Target, a DksA/TraR C4-type zinc finger domain protein from the Terrabacteria group: MARERTLDVDKYKEILVEERDRLQAELKRIDDRAAGRDRLHSEQAGQDFDEPGGDAATETVERAQSMAVSASLREQLDEVQAALEKVEEGTYGICDSCGKPISKKRLSVLPWATLCKECRSGLSGM

Starting design, a 64-residue minibinder: SSDEADAIDVIQSLLKQLITELMVHYHNHGGDPESFMKKMRQLVREHAKKLLAYLALDDDDDDQ

Computed backbone of the complex, before any changes:
Amino acid sequence: MARERTLDVDKYKEILVEERDRLQAELKRIDDRAAGRDRLHSEQAGQDFDEPGGDAATETVERAQSMAVSASLREQLDEVQAALEKVEEGTYGICDSCGKPISKKRLSVLPWATLCKECRSGLSGM
Amino acid sequence: SSDEADAIDVIQSLLKQLITELMVHYHNHGGDPESFMKKMRQLVREHAKKLLAYLALDDDDDDQ
Repeated sequence: MARERTLDVDKYKEILVEERDRLQAELKRIDDRAAGRDRLHSEQAGQDFDEPGGDAATETVERAQSMAVSASLREQLDEVQAALEKVEEGTYGICDSCGKPISKKRLSVLPWATLCKECRSGLSGM
Repeated sequence: SSDEADAIDVIQSLLKQLITELMVHYHNHGGDPESFMKKMRQLVREHAKKLLAYLALDDDDDDQ
């Protein structure tokens, strides 16, 4: 009888939960900071009489950067949550596309991976 | 090869994570140069350690 296990799923679950919590906290901080900036800008509107170029350009850049960071964090959070769902289903470490095991080497650095290396790049090959 | 494509994907994923974490730090700390450089050195050290561990691993049998 083969009792050989290729993964310590509980170890990876702990890593994924920690990462999920970190990403959620960072998203909240970004959202709270953006809300605080909007409140401060509204309160100072009567003082900023006619210098639209410098302050407006700075606020536009900061808003764009905040949106880009939030989008990147949401993408990472989606990947981590998908991997946690696989842990709950009992399929963690199995490729979503072909059903073959995802290598331990790949999971050791990308614990949220849901595709094996071949399927990750397979549609563009050949 | 398949192994080369995996290494490139791993490197790209680690860089994306490092850049995102650094950008988050920058937004949280208002661009203080000393704090930024300290965080950058920490992140680079951590991600280099992960990459070196990845490069040291072989696709050996799982009986270990």

The site is mostly helical. The binder's first helix runs from a basic patch (target Arg106, Lys117 and Arg120), past target Val109 and Leu110, to a surface where target Val69 and Leu73 lie among polar and charged residues. Its second helix and tail rest near target Lys105.

All structures and binding outcomes here are computed, and none comes from an assay. Each round starts from the parent sequence, the best design so far, and its changes are carried forward only where stated.

Round 1. Here is what Asp9 to Trp with Lys16 to Phe does to the binder: it lowers predicted affinity. In the parent, these first-helix residues form salt bridges, Asp9 with target Arg106 and Arg120, and Lys16 with target Glu75. The variant has no reliable bound structure, but losing those charge pairs is a likely cause.

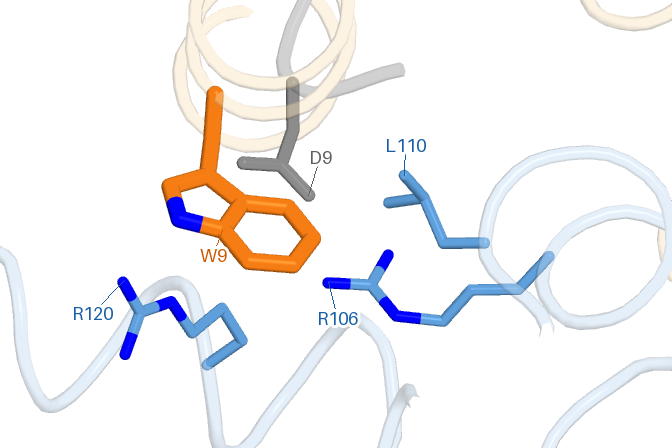
Asp9 to Trp beside target Arg106, Leu110 and Arg120, with the old side chain gray, the new one orange and target residues blue. The close-ups each come from a single predicted structure, whose polar contacts are dashed; some don't hold up in repeat predictions, and the text doesn't count them.

Round 2. Modelling suggests that, with Asp9 to Glu and Tyr54 to Ser, the binder loses affinity. Its placement is uncertain. Glutamate keeps the charge but reaches farther, while serine lacks the ring that Tyr54, on the second helix, lays against target Lys105 and Val109. Either change could be responsible.

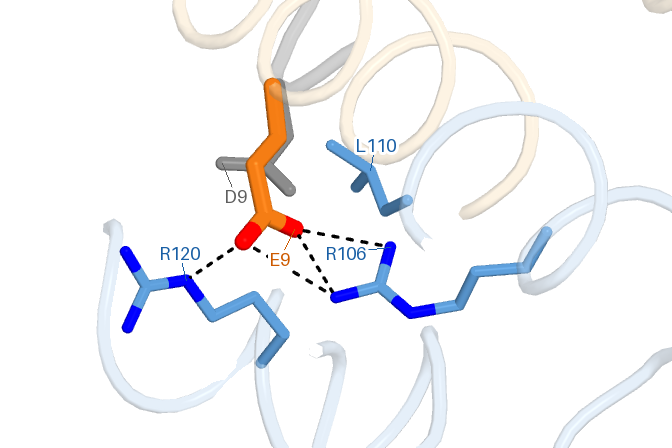
Asp9 to Glu, with target Arg106, Leu110 and Arg120.

Round 3. The variant carrying Ser13 to Gln, Val24 to Leu, Tyr26 to Arg and Asp63 to Lys is predicted to associate more readily than the parent sequence. Gln13 keeps serine's contact with target Leu110 and adds a hydrogen bond to target Trp112. Leu24 reaches target Val69 as well as Glu26 and Leu73. Arg26 only grazes target Gln65, and Lys63 finds no lasting partner.

Elsewhere, binder His27 gains a hydrogen bond to target Ser66, and binder Thr20 loses one to target Ser72. The longer side chains at 13 and 24 plausibly fill the interface better, though neither is tested alone. All four changes are kept.

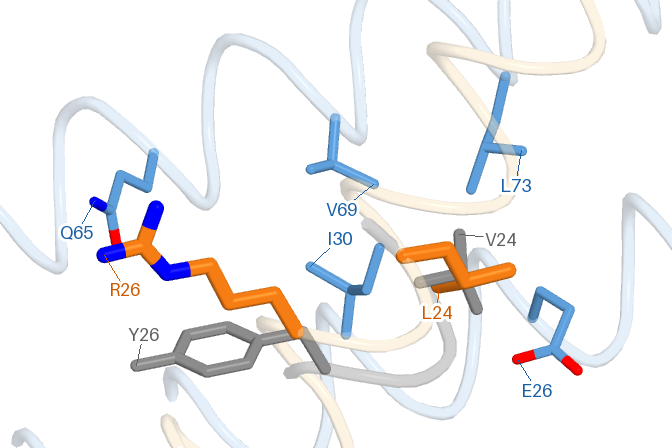
Val24 to Leu and Tyr26 to Arg, with target Glu26, Ile30, Gln65, Val69 and Leu73.

Round 4. Val10 to Phe sharply lowers predicted affinity. The valine sits against target Val109, and with phenylalanine no dependable complex emerges. The space between the chains probably suits a compact hydrophobic group and cannot hold a ring.

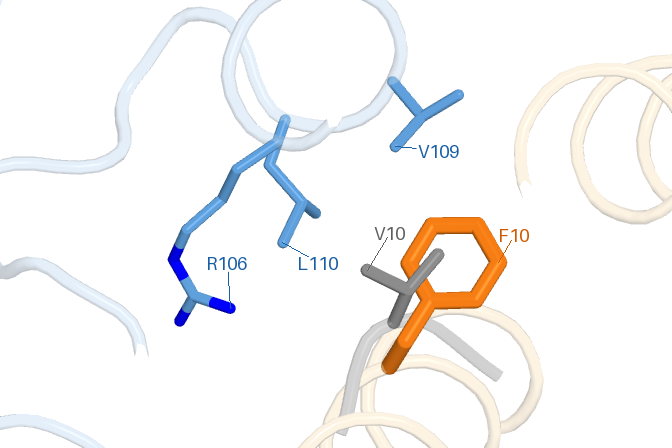
Val10 to Phe, with target Arg106, Val109 and Leu110.

Round 5. With Ala5 to Gly and Gln13 to Phe, the modelled binder loses affinity. Phe13 lies against target Leu110 and Trp112 but cannot make glutamine's hydrogen bond, and binder Thr20 slips off target Leu73. Position 5 only brushes target Ser121 either way, although glycine may loosen the helix and share the blame.

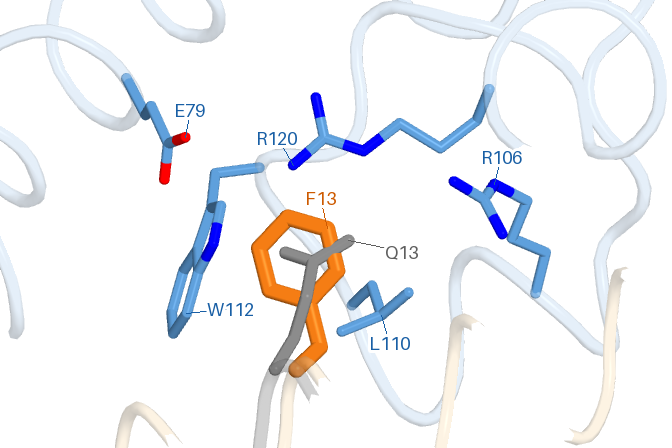
Gln13 to Phe, with target Glu79, Leu110 and Trp112.

Round 6. The variant with Val10 to Tyr and Leu57 to Ile is expected to associate far less readily than its parent. It cannot be placed with confidence, so the fate of Leu57's contact with target Lys105 is unknown. The result echoes Phe10, again suggesting that an aromatic ring crowds target Val109.

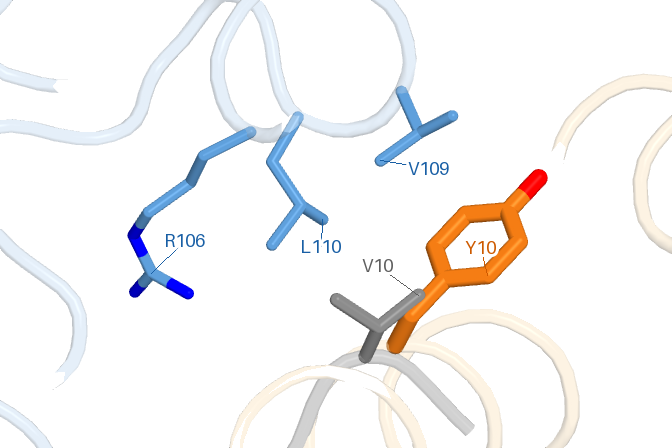
Val10 to Tyr, with target Arg106, Val109 and Leu110.

Round 7. Here is the effect of Asp58 to Pro with Asp59 to Asn: predicted affinity rises. In the binder's tail, position 59 trades a salt bridge with target Lys117 for a hydrogen bond to target Lys105, which position 58 still only skims. Proline may steady the loop, and removing two charges may ease repulsion within this very acidic stretch. Both changes enter the parent sequence.

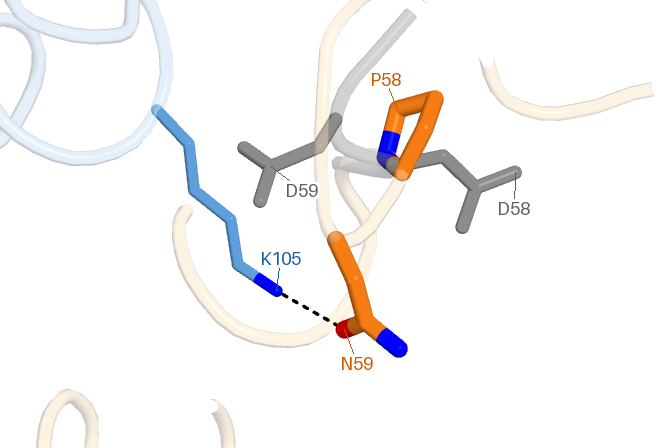
Asp58 to Pro and Asp59 to Asn near target Lys105, with the old binder laid onto the new pose.

Round 8. Modelling suggests that, on changing Lys50 to Glu, the binder loses affinity. This second-helix position makes only glancing contact with target Val109 before and after, so the contacts do not explain the loss.

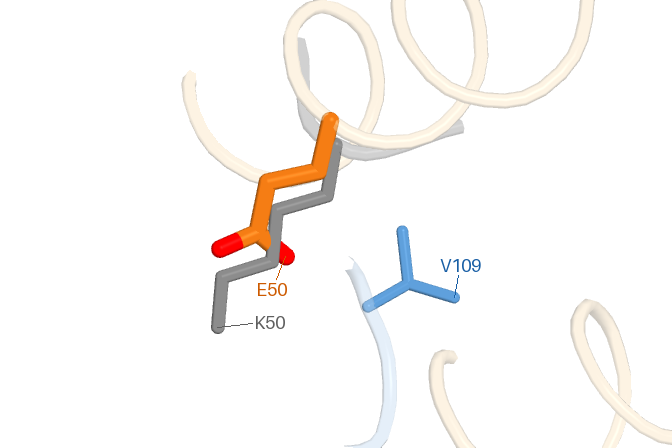
Lys50 to Glu, with target Val109.

Round 9. The variant with Asp3 to Glu and Gln17 to Met is predicted to bind less readily than its parent. Glu3 preserves the salt bridge to target Lys117, and Met17 rests on target Trp112 as glutamine does. With the same partners retained, the cause is unclear.

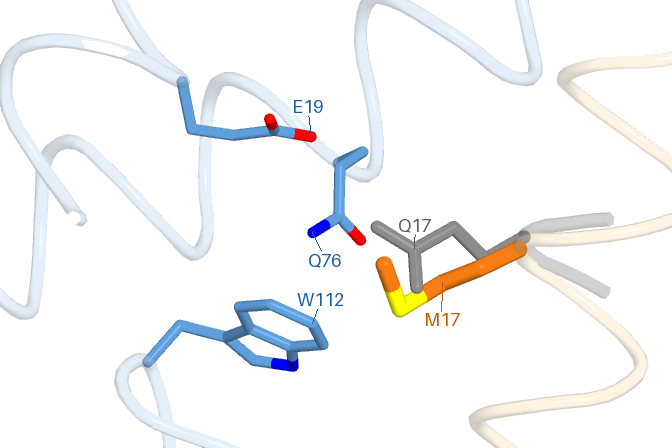
Gln17 to Met, with target Glu19, Gln76 and Trp112.

Round 10. Gln13 to Lys with Asn28 to Asp greatly lowers computed affinity. Lys13 pairs with target Glu79 but brings its positive charge close to target Arg120. Asp28 exchanges a hydrogen bond to target Glu26 for salt bridges to target Arg29 and Arg33, while neighbouring binder His27 loses contacts with target Ile30 and Arg33. Repulsion and disturbed packing may outweigh the new charge pairs.

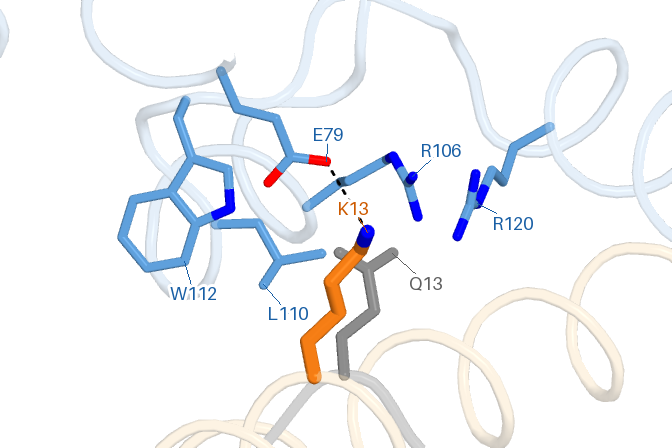
Gln13 to Lys, with target Glu79, Leu110 and Arg120.

Round 11. With Leu14 to Pro, Leu55 to Lys, Leu57 to Phe and Pro58 to Arg, the binder loses much of its modelled affinity. No trustworthy bound structure results. Leu14 hardly touches the target, but proline there probably distorts the main binding helix. The other changes could also upset Leu57's packing and backbone hydrogen bond with target Lys105.

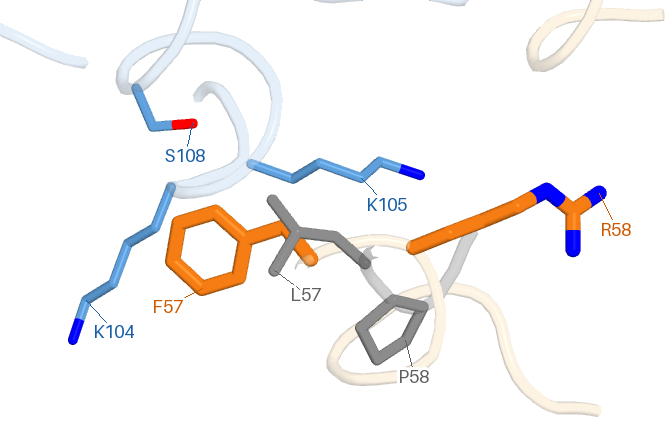
Leu57 to Phe and Pro58 to Arg, with target Lys104, Lys105 and Ser108.

Round 12. The variant with Ser2 to Tyr and Gln17 to Phe is expected to associate less readily than the parent sequence. Tyr2 remains marginal at target Lys117. Phe17 only brushes target Glu19, Arg22 and Trp112, whereas glutamine nestles against that tryptophan, and binder Thr20 loses target Leu73. The rigid ring at 17 may fit poorly, though it is not tested alone.

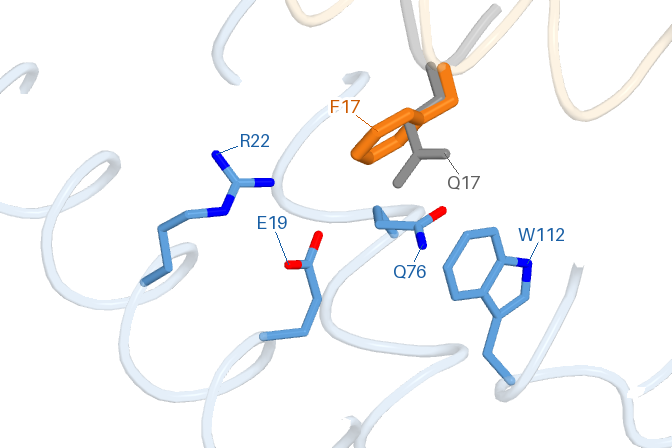
Gln17 to Phe, with target Glu19, Arg22, Gln76 and Trp112.

Round 13. Here is what Lys16 to Arg does: it leaves predicted affinity about unchanged. The salt bridge to target Glu75 goes, and Arg16 approaches the like-charged target Arg120, while binder Thr20 regains its hydrogen bond to target Ser72. These effects may cancel, or the bridge may matter little. The parent keeps Lys16.

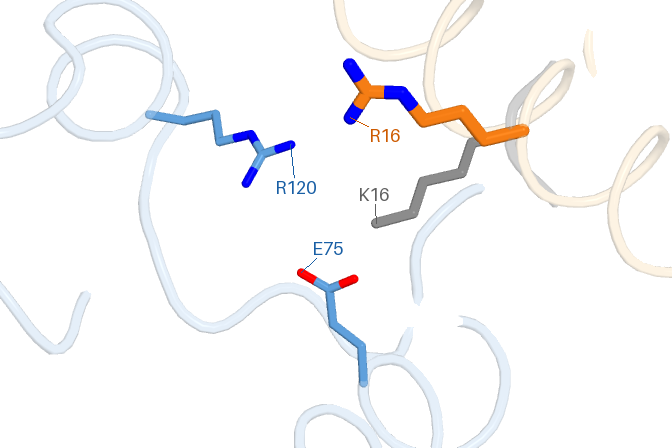
Lys16 to Arg, with target Glu75 and Arg120.

Round 14. Modelling suggests that, with Gln13 to Glu, Leu24 to Ala, Arg26 to Asn and Lys50 to Tyr, affinity falls steeply. Glu13 mirrors Lys13, pairing with target Arg120 but sitting near target Glu79, so either charge meets a repelling neighbour. Ala24 is too short to maintain leucine's packing against target Glu26, Val69 and Leu73. Positions 26 and 50 contribute little contact before or after, making 13 and 24 the likelier causes.

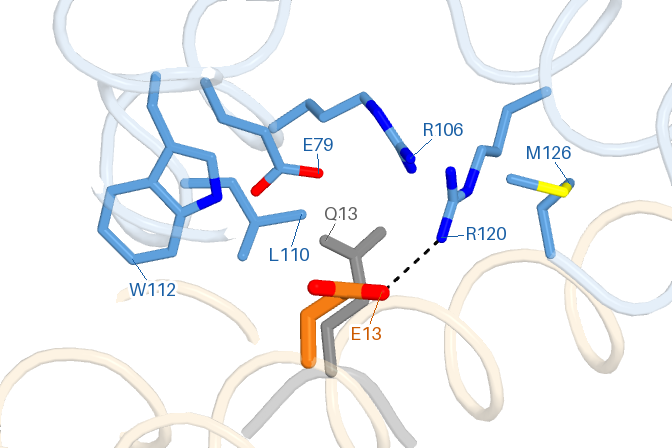
Gln13 to Glu, with target Glu79, Leu110 and Arg120.

Round 15. The variant with Ser2 to Ala and His27 to Ile is predicted to associate more readily than its parent. Ala2 settles against target Lys117 and Glu118, which serine scarcely reaches. Ile27 gives up histidine's hydrogen bond to target Ser66 and lies against target Ser66 and Val69. Binder Val10 also gains target Leu110, and binder Thr20 hydrogen-bonds to target Ser72. Better nonpolar packing at either end of the helix could explain the gain, and both changes are kept.

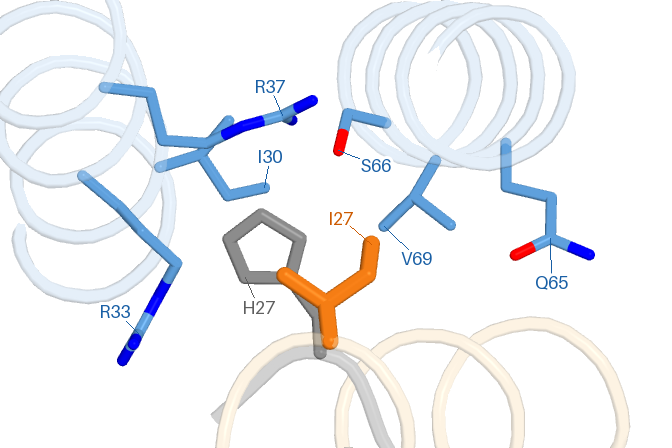
His27 to Ile, with target Ile30, Arg33, Gln65, Ser66 and Val69.

Round 16. Asn28 to Glu raises predicted affinity. Hydrogen bonds to target Glu26 and Arg33 give way to a salt bridge with target Arg29, which apparently outweighs binder Glu21 moving near the like-charged target Glu26. The change is carried forward. Asp28 also reaches that arginine in round 10, so the loss there may reflect Lys13 or aspartate's shorter side chain.

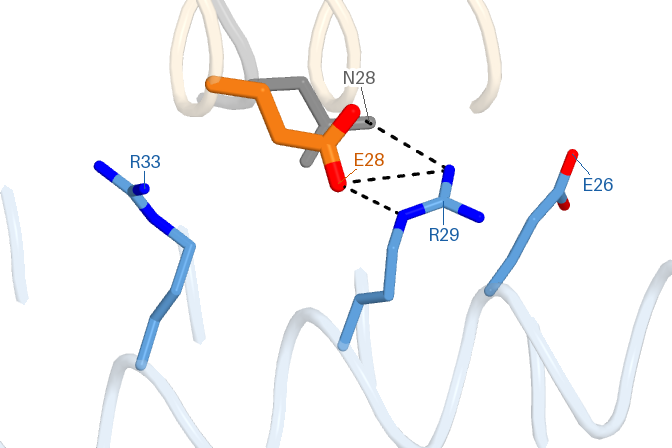
Asn28 to Glu, with target Glu26, Arg29 and Arg33.

Round 17. With Gln17 to Ser, the modelled binder roughly retains its affinity. Serine gives up a hydrogen bond to target Glu19 and packing against target Trp112, and just grazes target Gln76. Glutamine's contacts therefore seem dispensable, but with no gain the parent keeps Gln17.

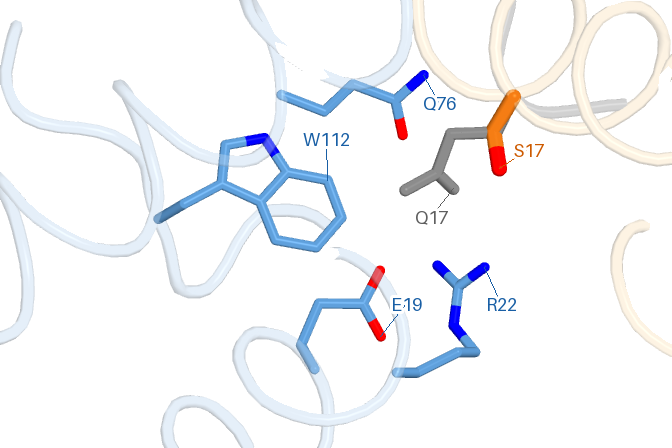
Gln17 to Ser, with target Glu19, Arg22, Gln76 and Trp112.

The best design comes from round 16. Its interface is modelled with confidence, and it is predicted to bind far better than the starting design.

Final sequence: SADEADAIDVIQQLLKQLITELMLHRIEHGGDPESFMKKMRQLVREHAKKLLAYLALPNDDDKQ

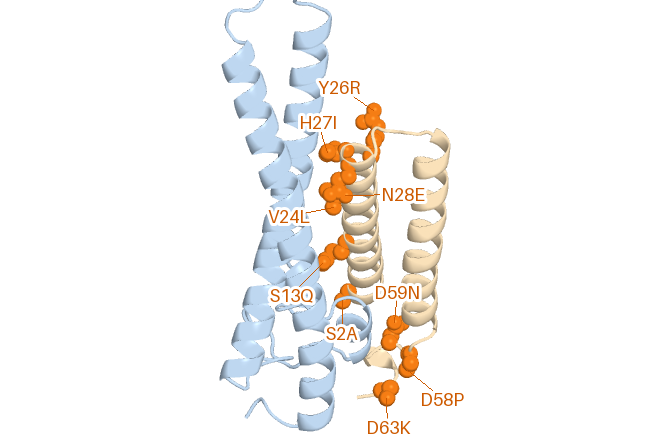
The final complex, with the target pale blue, the binder pale orange and side chains that differ from the start as orange spheres.

The predictions favor a long helix with acidic residues facing the target's basic patches. Binder Asp3, Asp6 and Asp9 meet the patch of target Lys117, Arg106 and Arg120, and binder Glu28 pairs with target Arg29. Between them, the favored packing is aliphatic: compact Val10 against target Val109 and Leu110, and Leu24 and Ile27 around target Val69, supported by binder Thr20 and Met23. Position 13 appears to suit neutral, polar glutamine, while 16 tolerates arginine and 17 serine. At the edges, binder Ala2 rests on target Lys117, and binder Tyr54, Leu57 and Asn59 hold target Lys105.

The predictions argue most directly against an aromatic ring at binder position 10 and glutamate at 50. Less certainly, because the changes come in groups, they disfavor a charge or ring at 13, proline within the first helix, large hydrophobic groups at 9 or 17, and trimming Leu24 or Tyr54.